Nanobody recognition of an ArsR-type protein from Vibrionales

A glutamate projects from a helix of the target, an HTH arsR-type domain-containing protein from Vibrionales, placing a negative charge beside a nonpolar patch of alanine and proline. The starting nanobody meets this helix chiefly through CDR2, while CDR1 and CDR3 reach neighbouring loops. All structures and binding outcomes described here come from computation rather than experiment.

Target sequence: MGDSMLQSATEASELLKIMAHPERLIVMCKLIEGEKGVGELFEGSTLSQSAFSQHLTVLRKHNIIKARKVSQQVFYSISDGRVAPLIEAFNQVFCKQ

Starting nanobody: DVQLVESGGGLVQPGGSLRLSCAASGRTSSIYAMGWFRQAPGKEREFIGAIYWEVGFAYYAVSEKGRFTISRDNSKNTLYLQMNSLRPEDTAVYYCAASERKIGGRKEQYYDYWGQGTLVTVSS

Computed backbone of the complex, before any changes:
């Protein structure tokens, strides 16, 4: 009876840990609007390019985003179907006018 | 190969209400989100709102003022648009759209399947 609630809470907690960084949240916010290249994702960041790229690696290793290589460019898209509804909810809570 | 068929359009007086339906058929298990757009004469198609299908979480255009409500009946693969307090400027062809992509799209290029549209006319 309680196993399904604990399992759901565990899965949510693990996802939240991966989302819990301002740079990663911003990346996901940009990507719920569609696939984007590294330049678009990096725009507005105050990090070095190498530090920013490590956040993309975290998201990719946890299957939150996926990469598509075209020639020498890399494009990212959301690959976890739970992300867009959660980001939309965050936007409604934190970015309300 | 998802097919969408809208219904429920018609003529309504200002201040009235209308409920649109959109029945989905074919490979409906691939649907991630479904939504409503409209196109008034001489205007571009505009987003009204959408719903993430499995979780049932609806979201709306920033300009939406709470007159429209989106819902779905998962067992019938049917999307609904409840429109209240209708005005002449709500006159448009209303389109149902569906996406297989895992994104929260507010623009028509993010939707993979479209219905033929249903005309709503709000006039005295």
């Amino acid at each position: 009876m309680g196993d399904s609630m604990l399992q759901s809470a565990t899965e949510a907690s693990e996802l939240l840990k991966i989302m819990a960084h301002p740079e990663r949240l911003i990346v996901m916010c940009k990507l719920i609007e569609g696939e984007k290249g590294v330049g678009e994702l990096f725009e507005g960041s105050t990090l070095s390019q190498s530090a920013f790229s490590q956040h993309l690696t975290v998201l990719r290793k946890h299957n939150i985003i996926k990469a598509r290589k075209v020639s020498q460019q890399v494009f990212y898209s959301i690959s976890d179907g739970r992300v867009a509804p959660l980001i939309e909810a965050f936007n409604q809570v934190f970015c309300k006018q | 190969d998802v097919q969408l068929v809208e219904s429920g359009g018609g003529l309504v007086q200002p201040g009235g209400s209308l409920r649109l339906s959109c029945a989905a058929s074919g490979r409906t298990s691939s649907i991630y989100a479904m939504g409503w757009f409209r196109q008034a004469p001489g205007k571009e198609r505009e987003f009204i709102g959408a719903i993430y299908w499995e979780v049932g979480f609806a979201y709306y255009a920033v300009s939406e003022k709470g007159r429209f409500t989106i819902s779905r009946d998962n067992s019938k693969n049917t999307l609904y648009l409840q429109m209240n307090s209708l005005r002449p400027e709500d006159t448009a062809v209303y389109y149902c759209a569906a996406s297989e992509r895992k994104i929260g799209g507010r623009k028509e290029q993010y939707y993979d399947y479209w219905g033929q549209g249903t005309l709503v006319t709000v006039s005295s």

Numbering is sequential along each chain, without an antibody scheme, and the glutamate is target Glu88. Each variant is built from and compared with the template, the best design so far.

The replacement I103G removes a CDR3 side chain that only grazes target Leu31, Ile32, Gly34 and Ala84. With I103G included, the binder is predicted to outbind the template. Gly103 stays near Ile32 and Ala84, while binder Lys102 gains contact with target Ser79 and binder Tyr110 leaves Gly34. Glycine may let the loop settle more comfortably, and I103G is carried forward.

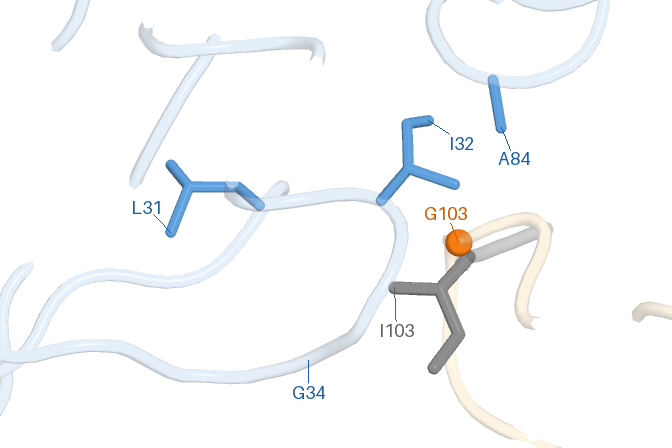
I103G beside target Leu31, Ile32, Gly34 and Ala84, with the old side chain gray, the new residue orange and the target's residues blue. Each close-up shows one of several predicted models, with close polar atoms joined by dashes; only those that persist from model to model count as bonds in the text.

Y52A and Y110F together alter a CDR2 tyrosine resting on target Ala84 and Pro85 and a CDR3 tyrosine brushing target Ile32. Their computed effect is to reduce binding greatly. No reliable pose emerges. Loss of the ring at position 52 is a plausible cause, but the replacements cannot be separated.

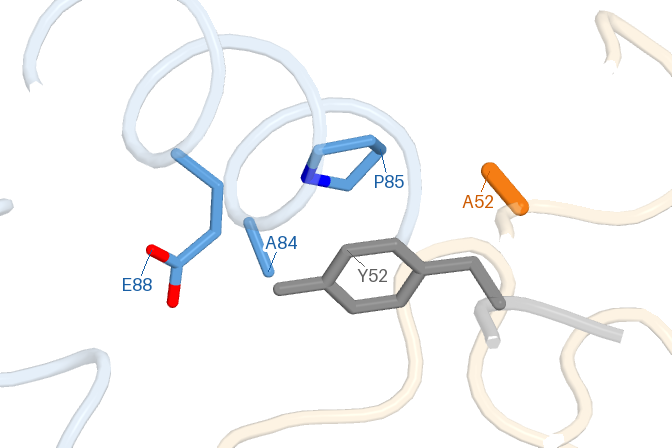
Y52A beside target Ala84, Pro85 and Glu88.

Y59N replaces a CDR2 tyrosine lying against target Glu88. The prediction here is that the variant binds worse. Asn59 keeps that contact and adds a hydrogen bond to Glu88, and binder Phe57 reaches target Pro85, but binder Lys102 loses a hydrogen bond to the backbone of target Ser79. That distant loss may offset the local gain.

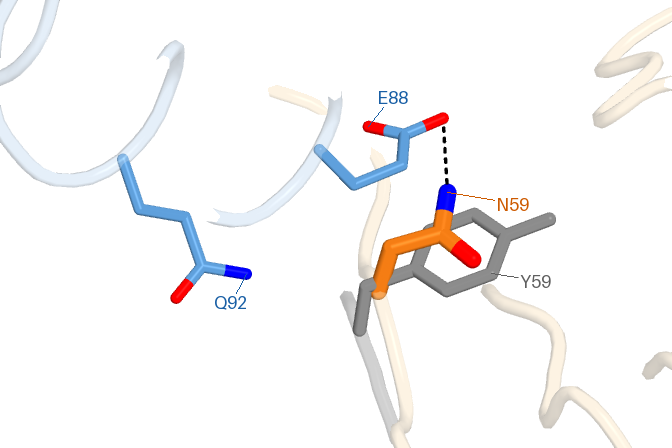
Y59N beside target Glu88 and Gln92.

F57E with Y59G removes two CDR2 rings, Phe57 against target Glu88 and Ala89 and Tyr59 against Glu88. With this pair present, the binder is expected to fall far below the template. Its placement is uncertain. Stripping aromatic surface while bringing a carboxylate near Glu88 is probably unfavourable.

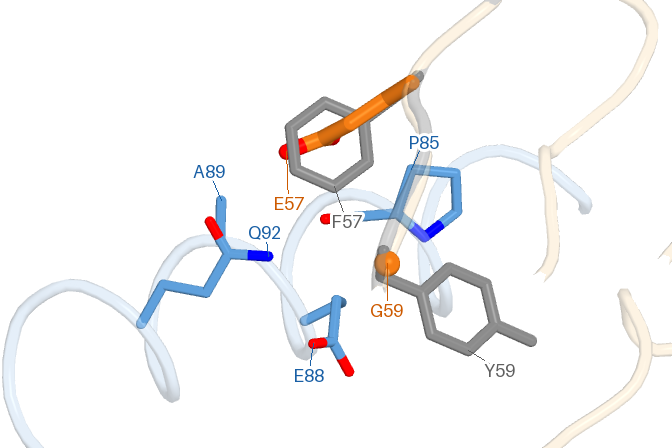
F57E and Y59G laid onto the template's pose, with target Pro85, Glu88, Ala89 and Gln92.

Y52R with Y59W exchanges the tyrosine on target Ala84 and Pro85 and the tyrosine on Glu88. What this does to modelled binding is weaken it sharply. The complex cannot be placed with confidence. Arginine may suit the nonpolar patch poorly, or tryptophan may crowd the helix.

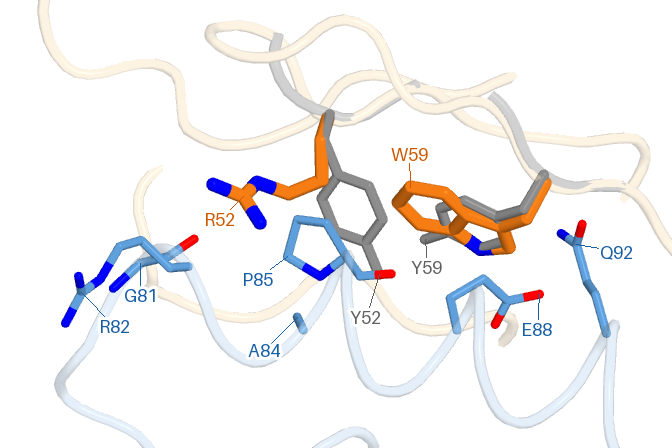
Y52R and Y59W laid onto the template's pose, with target residues including Ala84, Pro85 and Glu88.

F57D with Y59E substitutes acids for the rings that meet target Glu88 and, in the case of Phe57, Ala89. The computed result is much poorer binding. Again there is no dependable pose, although repulsion from Glu88 and lost packing are reasonable explanations.

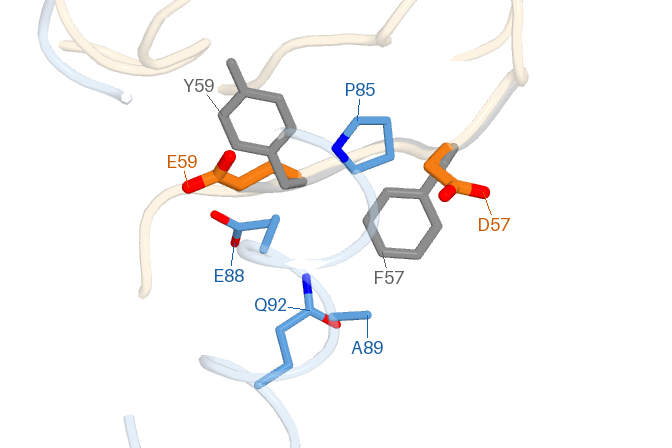
F57D and Y59E laid onto the template's pose, with target Pro85, Glu88, Ala89 and Gln92.

F57Y with G105L adds a hydroxyl to the ring on target Glu88 and Ala89 and enlarges a CDR3 glycine that skims target Ile32. Carrying both, the binder is predicted to underperform the template. Tyr57 leaves Glu88, lies on Pro85 and Ala89, and hydrogen bonds to target Gln92. Binder Lys107 and Tyr110 gain hydrogen bonds to the target backbone at Glu33 and Glu35, respectively, and Tyr110 regains Gly34, but binder Lys102 loses its bond to Ser79. The lost contacts may outweigh the new ones, though neither replacement can be blamed alone.

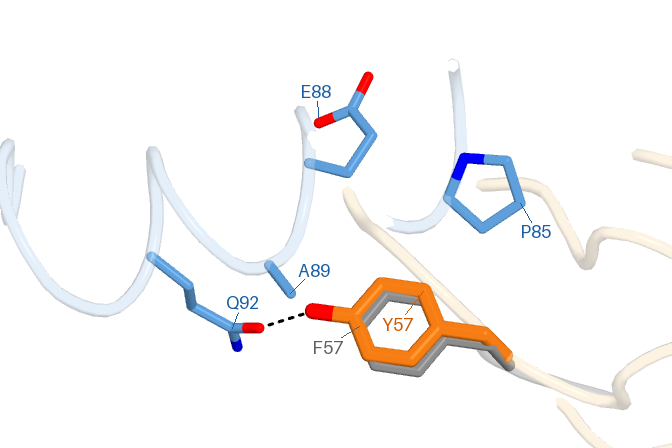
F57Y beside target Pro85, Glu88, Ala89 and Gln92.

K102L replaces the CDR3 lysine that touches target Ser79 and Gly81 and bonds to the Ser79 backbone. Its effect on predicted binding is essentially nil, and the template stands. Leu102 spreads across target Ile78, Ser79, Asp80 and Gly81, so broader packing may compensate for the missing hydrogen bond.

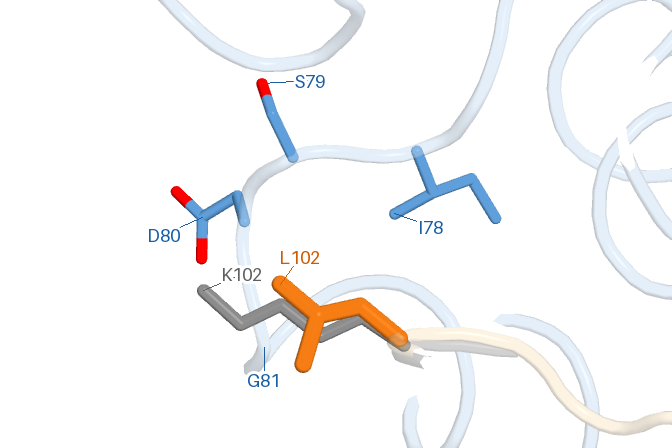
K102L beside target Ile78, Ser79, Asp80 and Gly81.

K102Y with G105L changes the same lysine on target Ser79 and Gly81, along with the glycine near target Ile32. In this case the model indicates better binding. Tyr102 covers the target from Ile78 to Gly81, while Leu105 hardly meets Ile32. Binder Lys107 and Tyr110 again engage target Glu33 to Glu35. Since both G105L variants show this, leucine may reshape CDR3, but the credit cannot be divided. Both replacements enter the template.

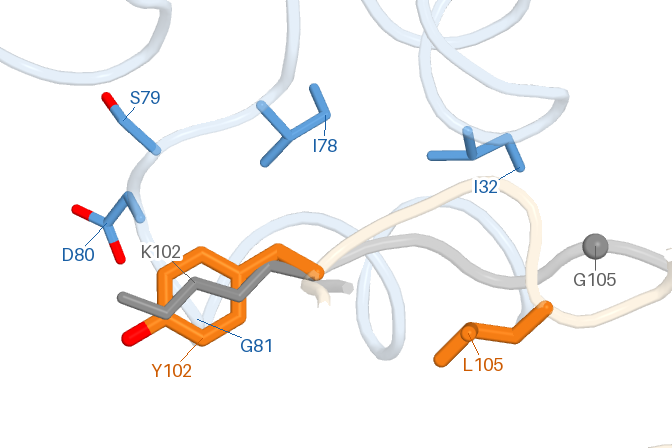
K102Y and G105L with target Ile32 and Ile78 to Gly81.

Y52W with F57N alters rings that now contact target Ala84, Pro85 and Glu88 (Tyr52) and Pro85, Glu88 and Ala89 (Phe57). With these included, the binder is expected to trail the template. Trp52 retains the tyrosine's partners, whereas Asn57 makes no lasting contact, suggesting that the missing phenyl ring contributes to the decline.

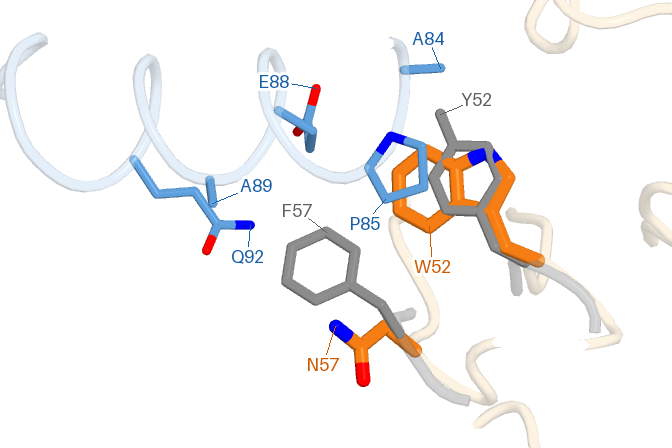
Y52W and F57N beside target Ala84, Pro85, Glu88, Ala89 and Gln92.

V55T swaps a methyl for a hydroxyl in the CDR2 valine resting on target Pro85. The modelled effect is a large reduction in binding. Thr55 holds no consistent contact with the target. Because the two side chains are similar in shape, polarity is the likely cause: the proline ring offers a hydroxyl no partner.

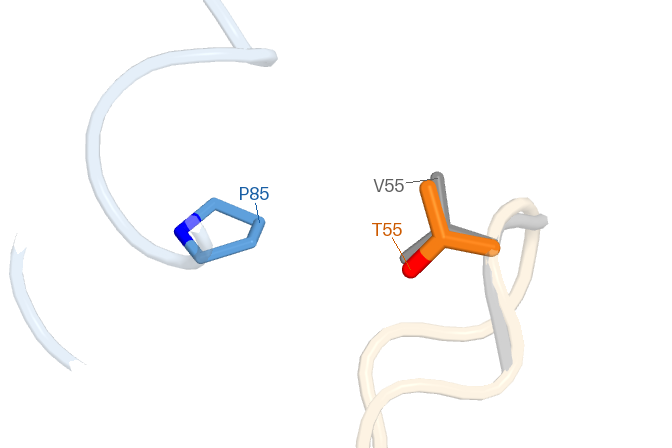
V55T beside target Pro85.

G104S adds a side chain to the CDR3 glycine whose backbone hydrogen bonds to that of target Ile32. Here the prediction is weaker binding. Ser104 preserves the bond and presses against Ile32, but binder Lys107 and Tyr110 lose their hold on target Glu33 to Glu35. Even a small side chain appears to disturb the loop.

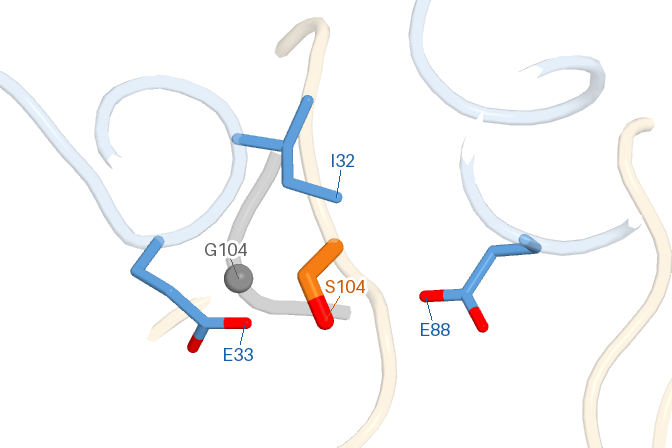
G104S, with the template laid onto the variant's pose, beside target Ile32, Glu33 and Glu88.

Y102S shortens the tyrosine spanning target Ile78 to Gly81. With serine there, the binder is predicted to fall well short of the template, a large loss. Ser102 hydrogen bonds to the Ile78 backbone but gives up the packing, implying that coverage of this stretch matters more than a polar link.

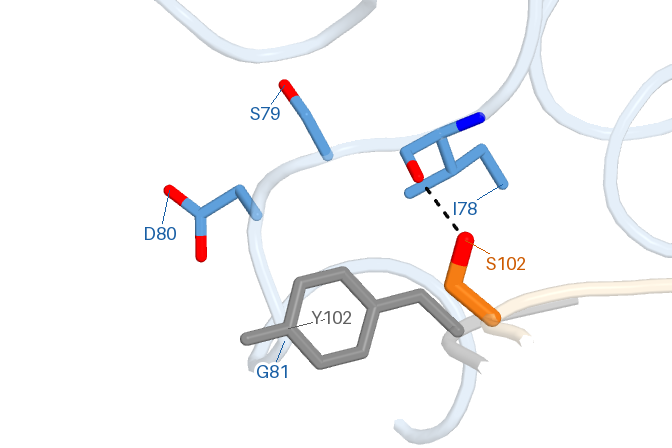
Y102S beside target Ile78, Ser79, Asp80 and Gly81.

R101Q neutralises a CDR3 arginine with no persistent target contact. This does essentially nothing to computed binding, and the template is retained. Gln101 is equally unengaged, consistent with a position outside the interface.

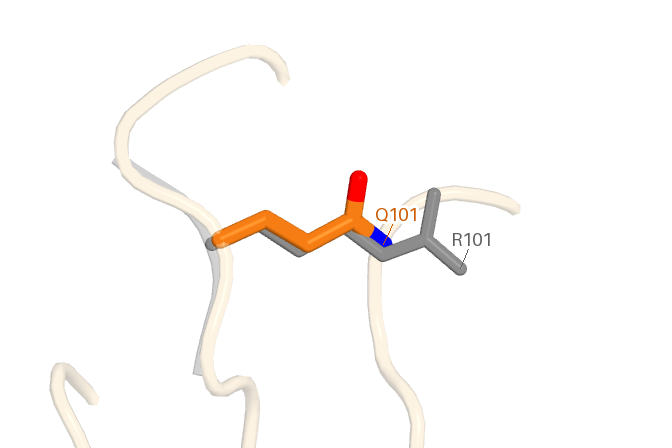
R101Q, with no target residue close enough to be drawn.

Y59T places a small, branched residue where tyrosine leans on target Glu88. The prediction for this variant is better binding, and it becomes the template. Thr59 touches and hydrogen bonds to Glu88, binder Tyr52 also bonds to Glu88, and binder Lys107 approaches the like-charged target Lys36. Asn59 also bonds to Glu88 yet fares worse, so that bond alone is no explanation. Threonine's shape or the altered CDR3 background may account for the difference.

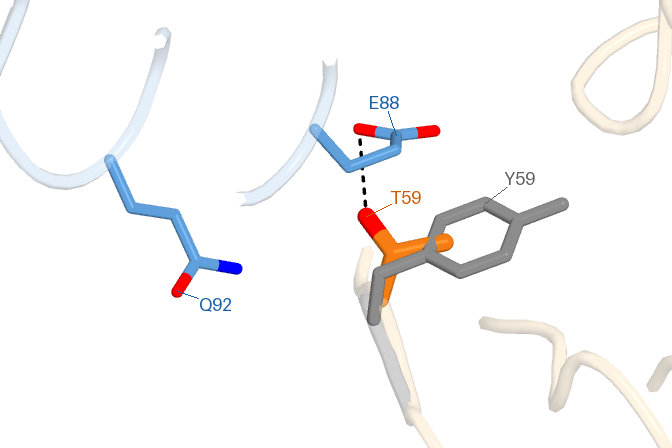
Y59T beside target Glu88 and Gln92.

Y52F removes the hydroxyl from the tyrosine that covers target Ala84, Pro85 and Glu88 and bonds to Glu88. With Y52F included, the binder is expected to track the template closely, and the replacement is not kept. Phe52 maintains the packing without the hydrogen bond, suggesting that the ring does most of the work.

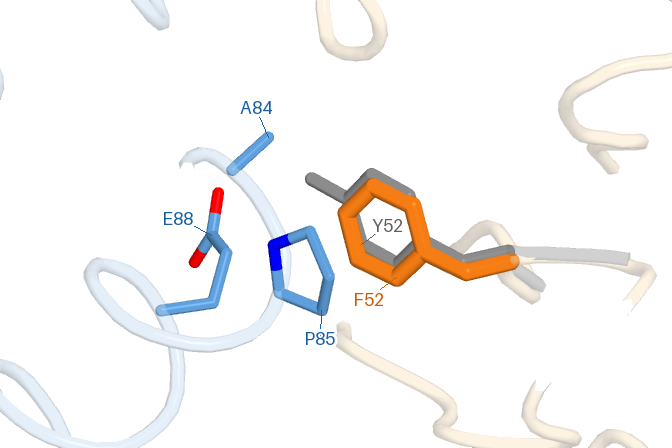
Y52F beside target Ala84, Pro85 and Glu88.

The best design overall combines Y59T, K102Y, I103G and G105L. It is predicted to bind far better than the starting nanobody, with moderate confidence in its modelled interface.

Final sequence: DVQLVESGGGLVQPGGSLRLSCAASGRTSSIYAMGWFRQAPGKEREFIGAIYWEVGFATYAVSEKGRFTISRDNSKNTLYLQMNSLRPEDTAVYYCAASERYGGLRKEQYYDYWGQGTLVTVSS

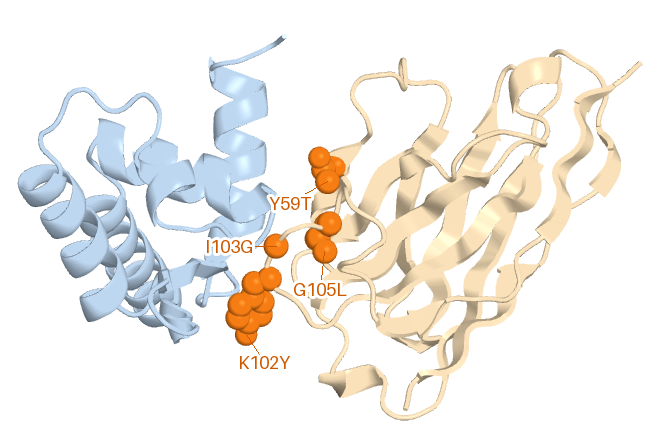
The final complex, with the target pale blue, the binder pale orange and side chains that differ from the start as orange spheres.

On the target helix, the predictions favour nonpolar cover from the binder: an aromatic ring at position 52 over Ala84 and Pro85, valine at 55 on Pro85, and phenylalanine at 57 against Glu88 and Ala89. Target Glu88 is also met by a hydrogen bond from binder Thr59 and a salt bridge from binder Arg106. That arginine is untested, as is binder Tyr32, which bonds to the backbone of target Gly81.

In CDR3 they favour a large side chain such as tyrosine at 102 across target Ile78 to Gly81, glycines at 103 and 104, and, alongside Tyr102, leucine at 105, with Lys107 and Tyr110 reaching the target backbone at Glu33 and Glu35. They disfavour polarity at 55, serine at 102 or 104, asparagine at 59, acids facing Glu88, and combinations that remove the ring at 52 or 57. An added hydrogen bond is not by itself a sign of better predicted binding.